The binder covers a surface of the target, a UTRA domain-containing protein from an unclassified Streptomyces, that is built mostly of β-strands and their connecting loops. Small nonpolar side chains and tryptophans lie there among polar and charged residues. All structures and binding outcomes described here are computed predictions, and none comes from an assay.

Target sequence: ARERYATAVRTGRLYAGHEYAEIVGAQMLPAPEEVATALGVAPGDPVARRHRVNHDRDVPTATSWSWFTADVAAAAPGLLRHHRVREGTTRYVELATGRHAHTGRDWWTARLATEEERELLRLDAPAAVAEVRHLAYDTEGRALAYEVGISPAGRWTRTDEYPLGS

Starting design, a 76-residue minibinder: SREDLPRPLQTQLTLIEAQFQVDRPEGFGFGAVFGQDPEASARLRSPETQRRLRAFLLRVAREHGIDEAEVDRFLQ

At the start, the binder's first helix lays Leu9, Leu13, Ile16 and Phe20 along the target's strands around Ala110 and Ala130. Its second helix places Phe30 and Phe34 near target Val132. Each variant carries mutations in the binder and is compared with the incumbent, the best design so far.

Glutamate 26 to leucine with leucine 75 to arginine is a predicted improvement on the incumbent, and both are kept. Position 26 has no stable target contact in either form. In the fifth helix, Leu75 only grazes target Thr157, while the longer Arg75 also brushes Gly154 and Arg158. A polar side chain may suit that edge, but such light contacts explain little, and neither mutation is tested alone.

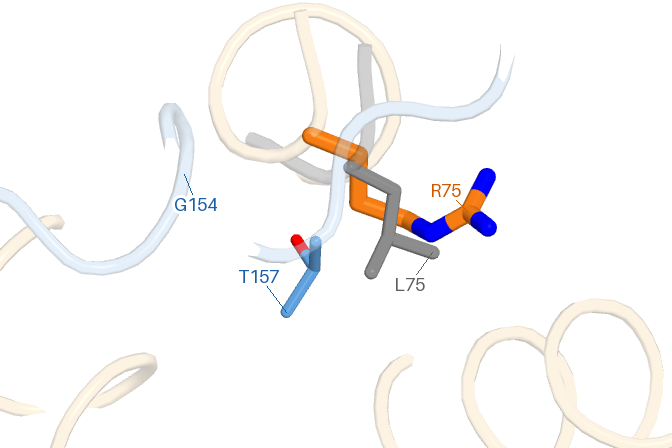
Leucine 75 to arginine beside target Gly154 and Thr157, with the old side chain gray, the new one orange and target residues blue. These views use one predicted model apiece and draw its polar contacts as dashes; some don't hold up in repeat predictions, and the text doesn't count them.

Glutamate 39 to isoleucine with alanine 42 to proline is predicted to be strongly affinity-reducing. Neither third-helix position had a steady hold on the target, yet the variant cannot be placed reliably. Lost contacts do not explain this, though proline, which lacks a backbone amide hydrogen, may disrupt the helix.

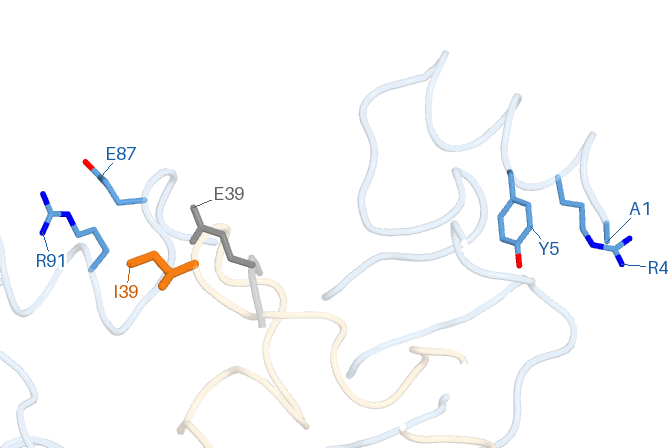
Glutamate 39 to isoleucine, with target Arg4, Tyr5, Glu87 and Arg91.

Following arginine 45 to glutamine, the complex shows impaired binding in the model. Arg45, in the third helix, forms a salt bridge with target Glu19. Glutamine instead touches target Tyr15 and hydrogen-bonds to the Trp156 backbone, while binder Gln36 loses its hold on target Thr89. The neutral amide apparently cannot make up for the charge pair, and arginine stays.

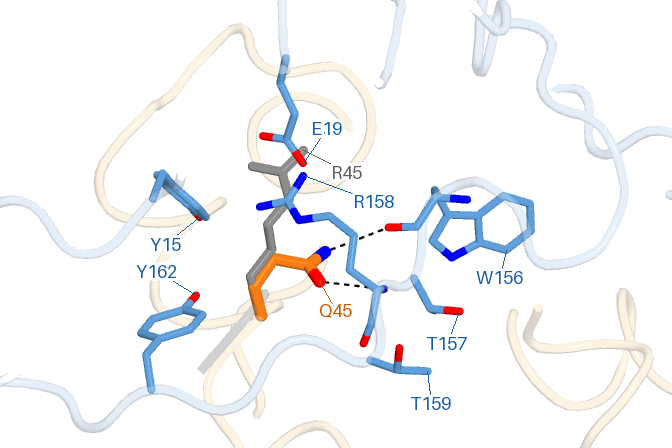
Arginine 45 to glutamine, with target Tyr15, Glu19 and Trp156.

Phenylalanine 20 to alanine, glutamate 39 to serine and glutamine 50 to leucine together are a large predicted regression from the incumbent. No dependable binding arrangement emerges. Phe20 had covered target Trp108, Ala130 and Val132, which a methyl group could hardly span. That is a plausible cause, although Gln50, which lay against target Thr157, and the noncontacting Glu39 change too.

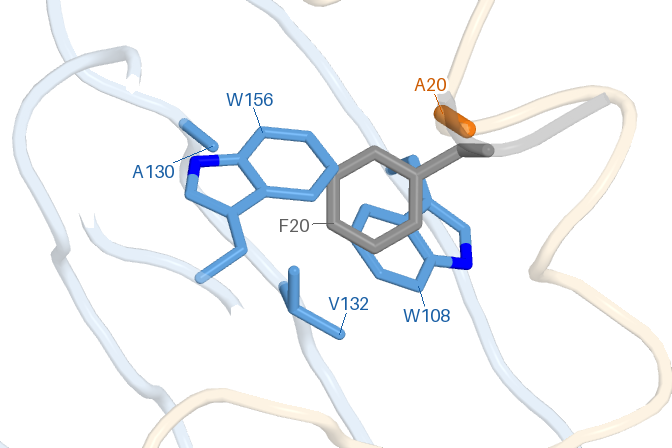
Phenylalanine 20 to alanine, with target Trp108, Ala130, Val132 and Trp156.

Phenylalanine 34 to isoleucine, on its own, is predicted to be sharply affinity-reducing. The ring spreads over target Ala62, Ser64, Val132, Gly149, Ile150 and Ser151. Isoleucine keeps the backbone hydrogen bond to target Asn54 but rests only on Gly149, and the neighbouring binder loop lets go of target Gly88 and Thr89. The small residues of this patch seem to leave room for a broad, flat ring that a shorter, branched side chain cannot fill.

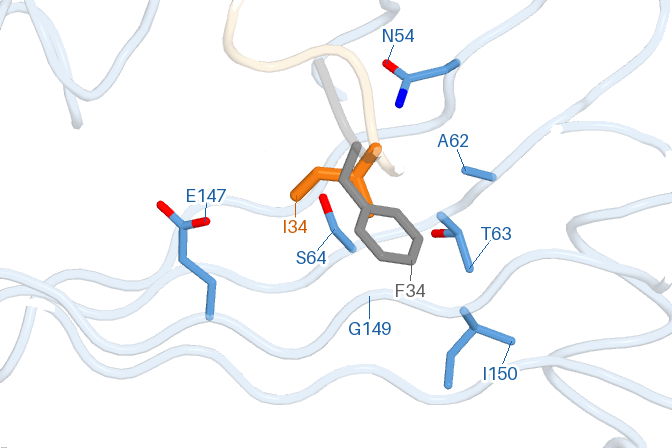
Phenylalanine 34 to isoleucine, with target Asn54, Ala62, Ser64, Gly149 and Ile150.

Following leucine 13 to valine and valine 33 to isoleucine, the complex shows greatly impaired predicted binding. Leu13 reaches target Ala110, Arg111 and Ala128, whereas valine reaches only Ala110. Position 33 stays against target Trp156. The shortened reach at 13 is the likelier cause, and new contacts from binder Gln12 to target Ala128 and Ala153 do not rescue the pair.

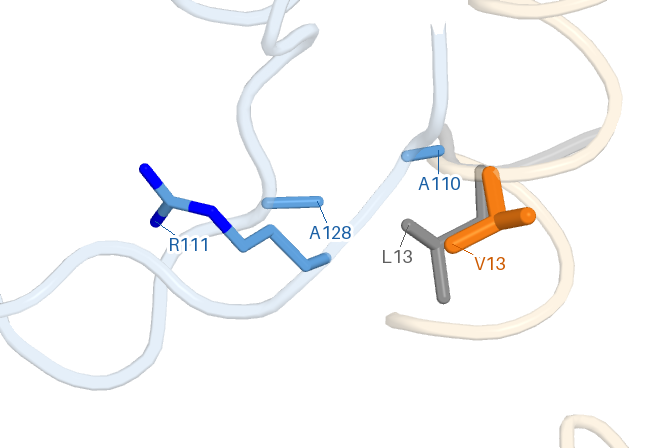
Leucine 13 to valine, with target Ala110, Arg111 and Ala128.

Leucine 53 to serine is a predicted improvement and becomes the incumbent. This fourth-helix residue gives up its contact with target Thr157, and serine makes no lasting replacement. Elsewhere, binder Ile16 gains target Ala153, Arg24 gains Trp108, and the Phe30 backbone bonds to Asp106, though some other contacts lapse. Removing bulk may let the first two helices settle differently, an indirect benefit.

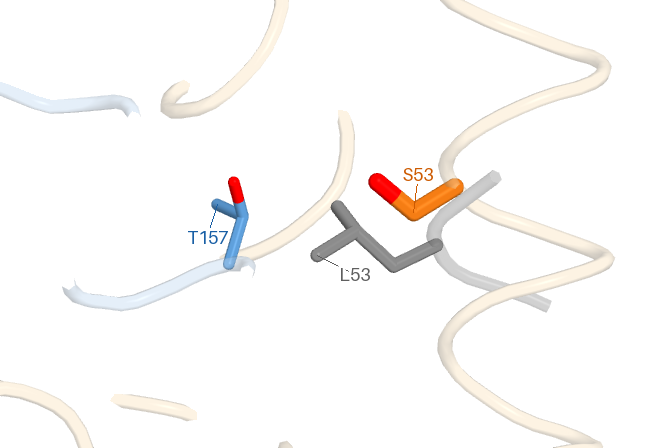
Leucine 53 to serine, beside target Thr157.

Aspartate 23 to asparagine, arginine 24 to glutamate and glycine 29 to glutamate are jointly predicted to be strongly affinity-reducing. Position 23 loses its hydrogen bond to target Trp156, and Glu24 only skims the Trp108 ring that arginine lay against. Glu29, in a loop, brings negative charge close to target Asp106. Repulsion and lost tryptophan contacts could each contribute.

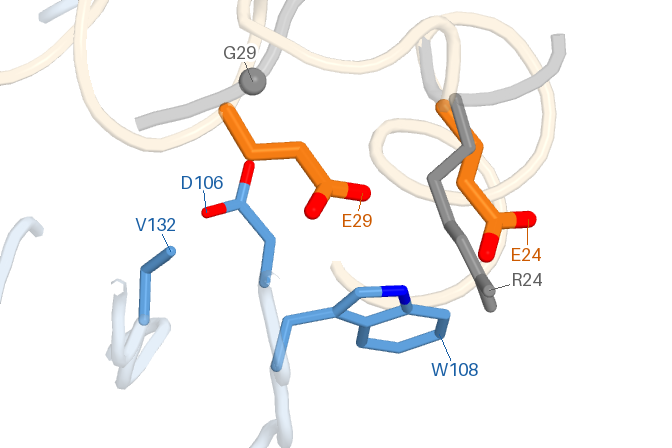
Glycine 29 to glutamate and arginine 24 to glutamate, with target Asp106, Trp108 and Val132.

Following phenylalanine 30 to asparagine and glutamine 36 to tryptophan, modelled binding is severely impaired. Phe30 covers target Val132, His134 and the stretch from Glu147 to Gly149, while asparagine merely brushes Asp106. Trp36 trades glutamine's hydrogen bonds with target Arg52 and Glu147 for contact with Tyr15 and Tyr162. The binder shifts position, perhaps because it loses a nonpolar anchor and a polar one together.

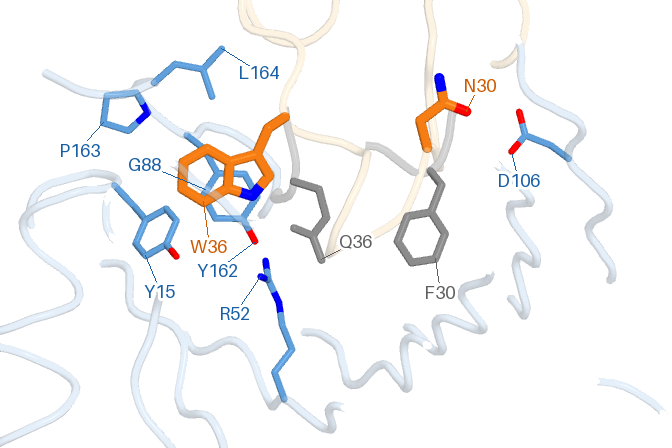
Phenylalanine 30 to asparagine and glutamine 36 to tryptophan, with target Tyr15, Arg52, Asp106 and Tyr162.

Leucine 9 to lysine with proline 47 to isoleucine is a large predicted regression. The binder's placement becomes uncertain. Leu9 had nestled against target Leu112, Pro126 and Ala127, a nonpolar patch likely to disfavor a charge. Pro47 had no regular target contact, but replacing it could alter the fourth helix.

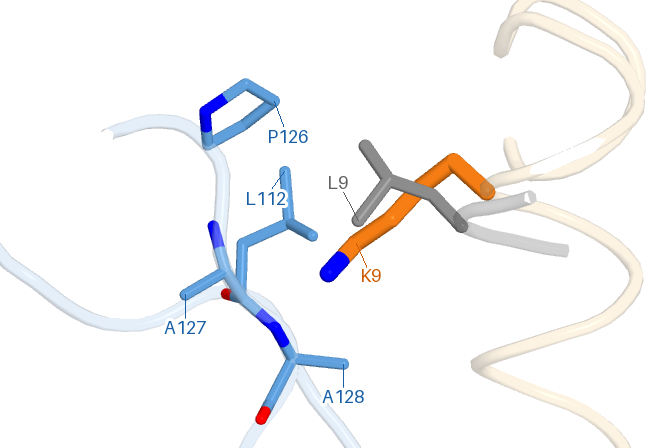
Leucine 9 to lysine, laid onto the earlier design's pose, with target Leu112, Pro126, Ala127 and Ala128.

Aspartate 23 to leucine with valine 33 to isoleucine is predicted to be affinity-enhancing, and both carry forward. Leu23 replaces a hydrogen bond to target Trp156 with nonpolar contact, and Ile33 touches Trp108 as well as Trp156. Both plausibly help bury the indole rings, although their shares cannot be separated. Ile33's presence here strengthens the suspicion that Val13 caused the earlier setback.

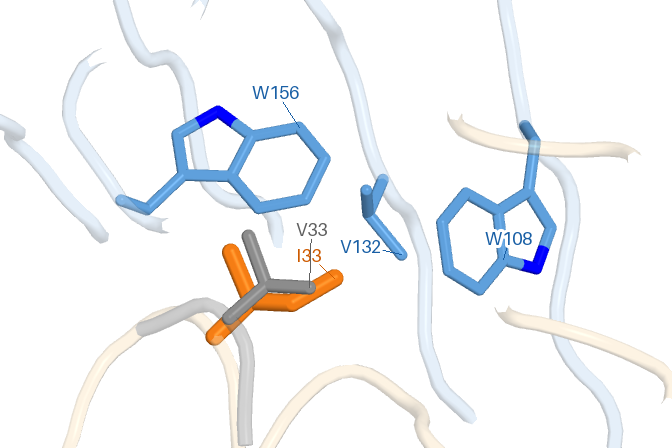
Valine 33 to isoleucine, with target Trp108, Val132 and Trp156.

Following leucine 23 to asparagine and glutamine 36 to histidine, the complex shows impaired predicted binding. Asn23 keeps only faint contact with target Trp156. His36 leans on target Arg52 and bonds to Ser64 and Glu147, giving up glutamine's bonds to Arg52 and Thr89. Since histidine finds new partners, the lost cover on Trp156 may matter more, but the pairing leaves that open.

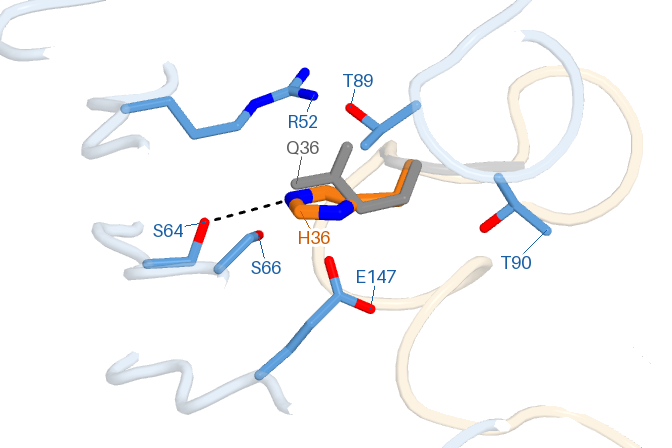
Glutamine 36 to histidine, with target Arg52, Ser64, Thr89 and Glu147.

Glutamine 12 to phenylalanine, phenylalanine 30 to tyrosine and glutamine 50 to threonine are a predicted improvement on the incumbent, and all are kept. Tyr30 retains ring contact with target Val132, His134, Glu147 and Val148, and its backbone bonds to Asp106. Thr50 lies against target Thr157 and Arg158, moving a hydrogen bond from the backbone of the former to that of the latter. Phe12 has less contact with target Ala128 than glutamine had. Binder Gln19 also gains a bond to the target's Ala153 backbone. No single mutation can take the credit.

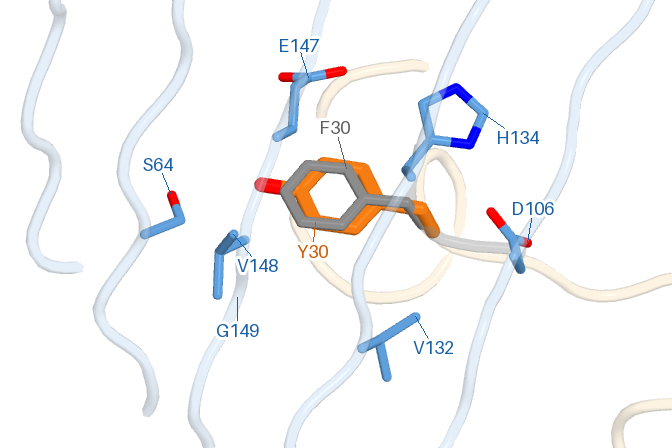
Phenylalanine 30 to tyrosine, with target Asp106, Val132, His134, Glu147 and Val148.

Tyrosine 30 to phenylalanine with arginine 75 to leucine is predicted to be strongly affinity-reducing. The model finds no trustworthy placement. Arg75 had by now formed hydrogen bonds to target Thr157 and the Arg158 backbone, which a leucine side chain cannot make, while position 30 loses only a hydroxyl. Both restored residues were in the starting design, so their cost probably depends on the mutations made since.

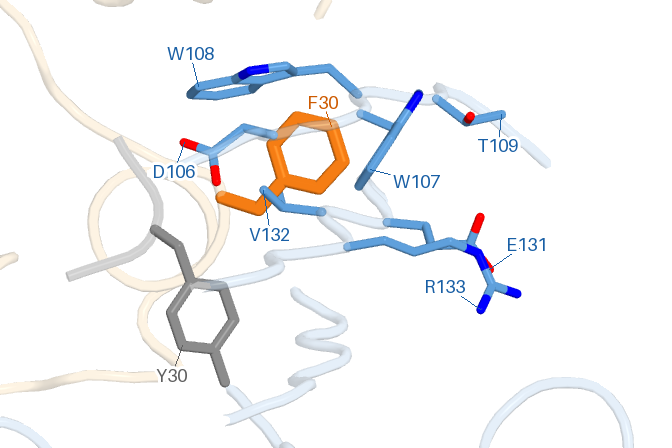
Tyrosine 30 to phenylalanine, laid onto the earlier design's pose, with target Asp106, Trp108 and Val132.

Following isoleucine 33 to leucine and phenylalanine 74 to leucine, modelled binding is impaired. Leu33 still touches target Trp108 and Trp156. Leu74 keeps target Ala153 but exchanges the ring's contact with Gly154 for a bond between backbones. Binder Gln19 and Phe34 lose their bonds to target Ala153 and Arg52, respectively. A subtly poorer fit is plausible, from either mutation.

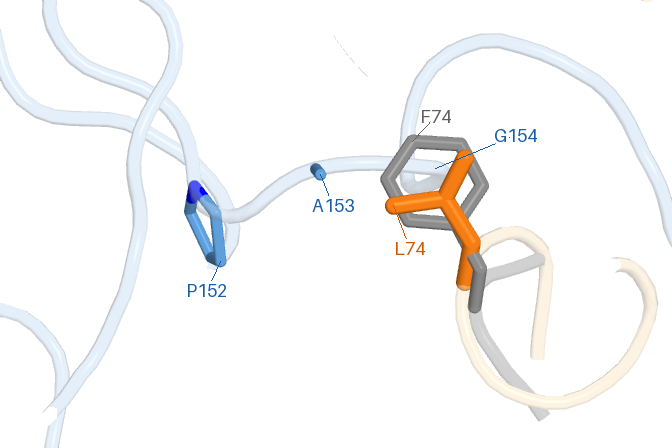
Phenylalanine 74 to leucine, with target Pro152, Ala153 and Gly154.

The best design overall is the incumbent carrying Phe12, Leu23, Leu26, Tyr30, Ile33, Thr50, Ser53 and Arg75. It is predicted to bind far better than the starting design, with a confidently modelled interface.

Final sequence: SREDLPRPLQTFLTLIEAQFQVLRPLGFGYGAIFGQDPEASARLRSPETTRRSRAFLLRVAREHGIDEAEVDRFRQ

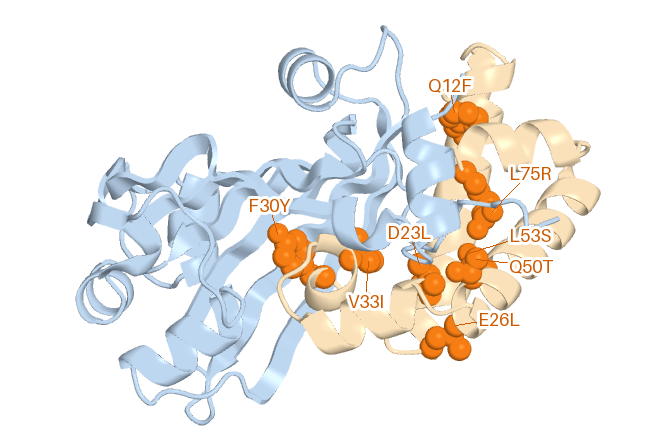
The final complex, with the target pale blue, the binder pale orange and side chains that differ from the start as orange spheres.

The predictions favor a binder that covers this target's strands with large nonpolar side chains. Leu9, Leu13, Ile16 and Phe20 follow the target surface from Leu112 across Ala110 and Ala130, while Leu23 and Ile33 cover target Trp156, with Ile33 also reaching Trp108. Aromatic rings are favored at binder positions 30 and 34, near target Val132, and perhaps at 74. Around this core, the favored residues are Arg45 opposite target Glu19, Gln36 near target Thr89 and Glu147, and Thr50 and Arg75 along target Thr157 and Arg158, with a small serine at binder position 53.

The clearest evidence, from single mutations, supports Phe34, Arg45 and Ser53. More tentatively, since these changes come in groups, the predictions argue against shrinking binder residues 13, 20 or 30, putting charge at 9, placing an acid near target Asp106, or introducing proline into the binder's third helix.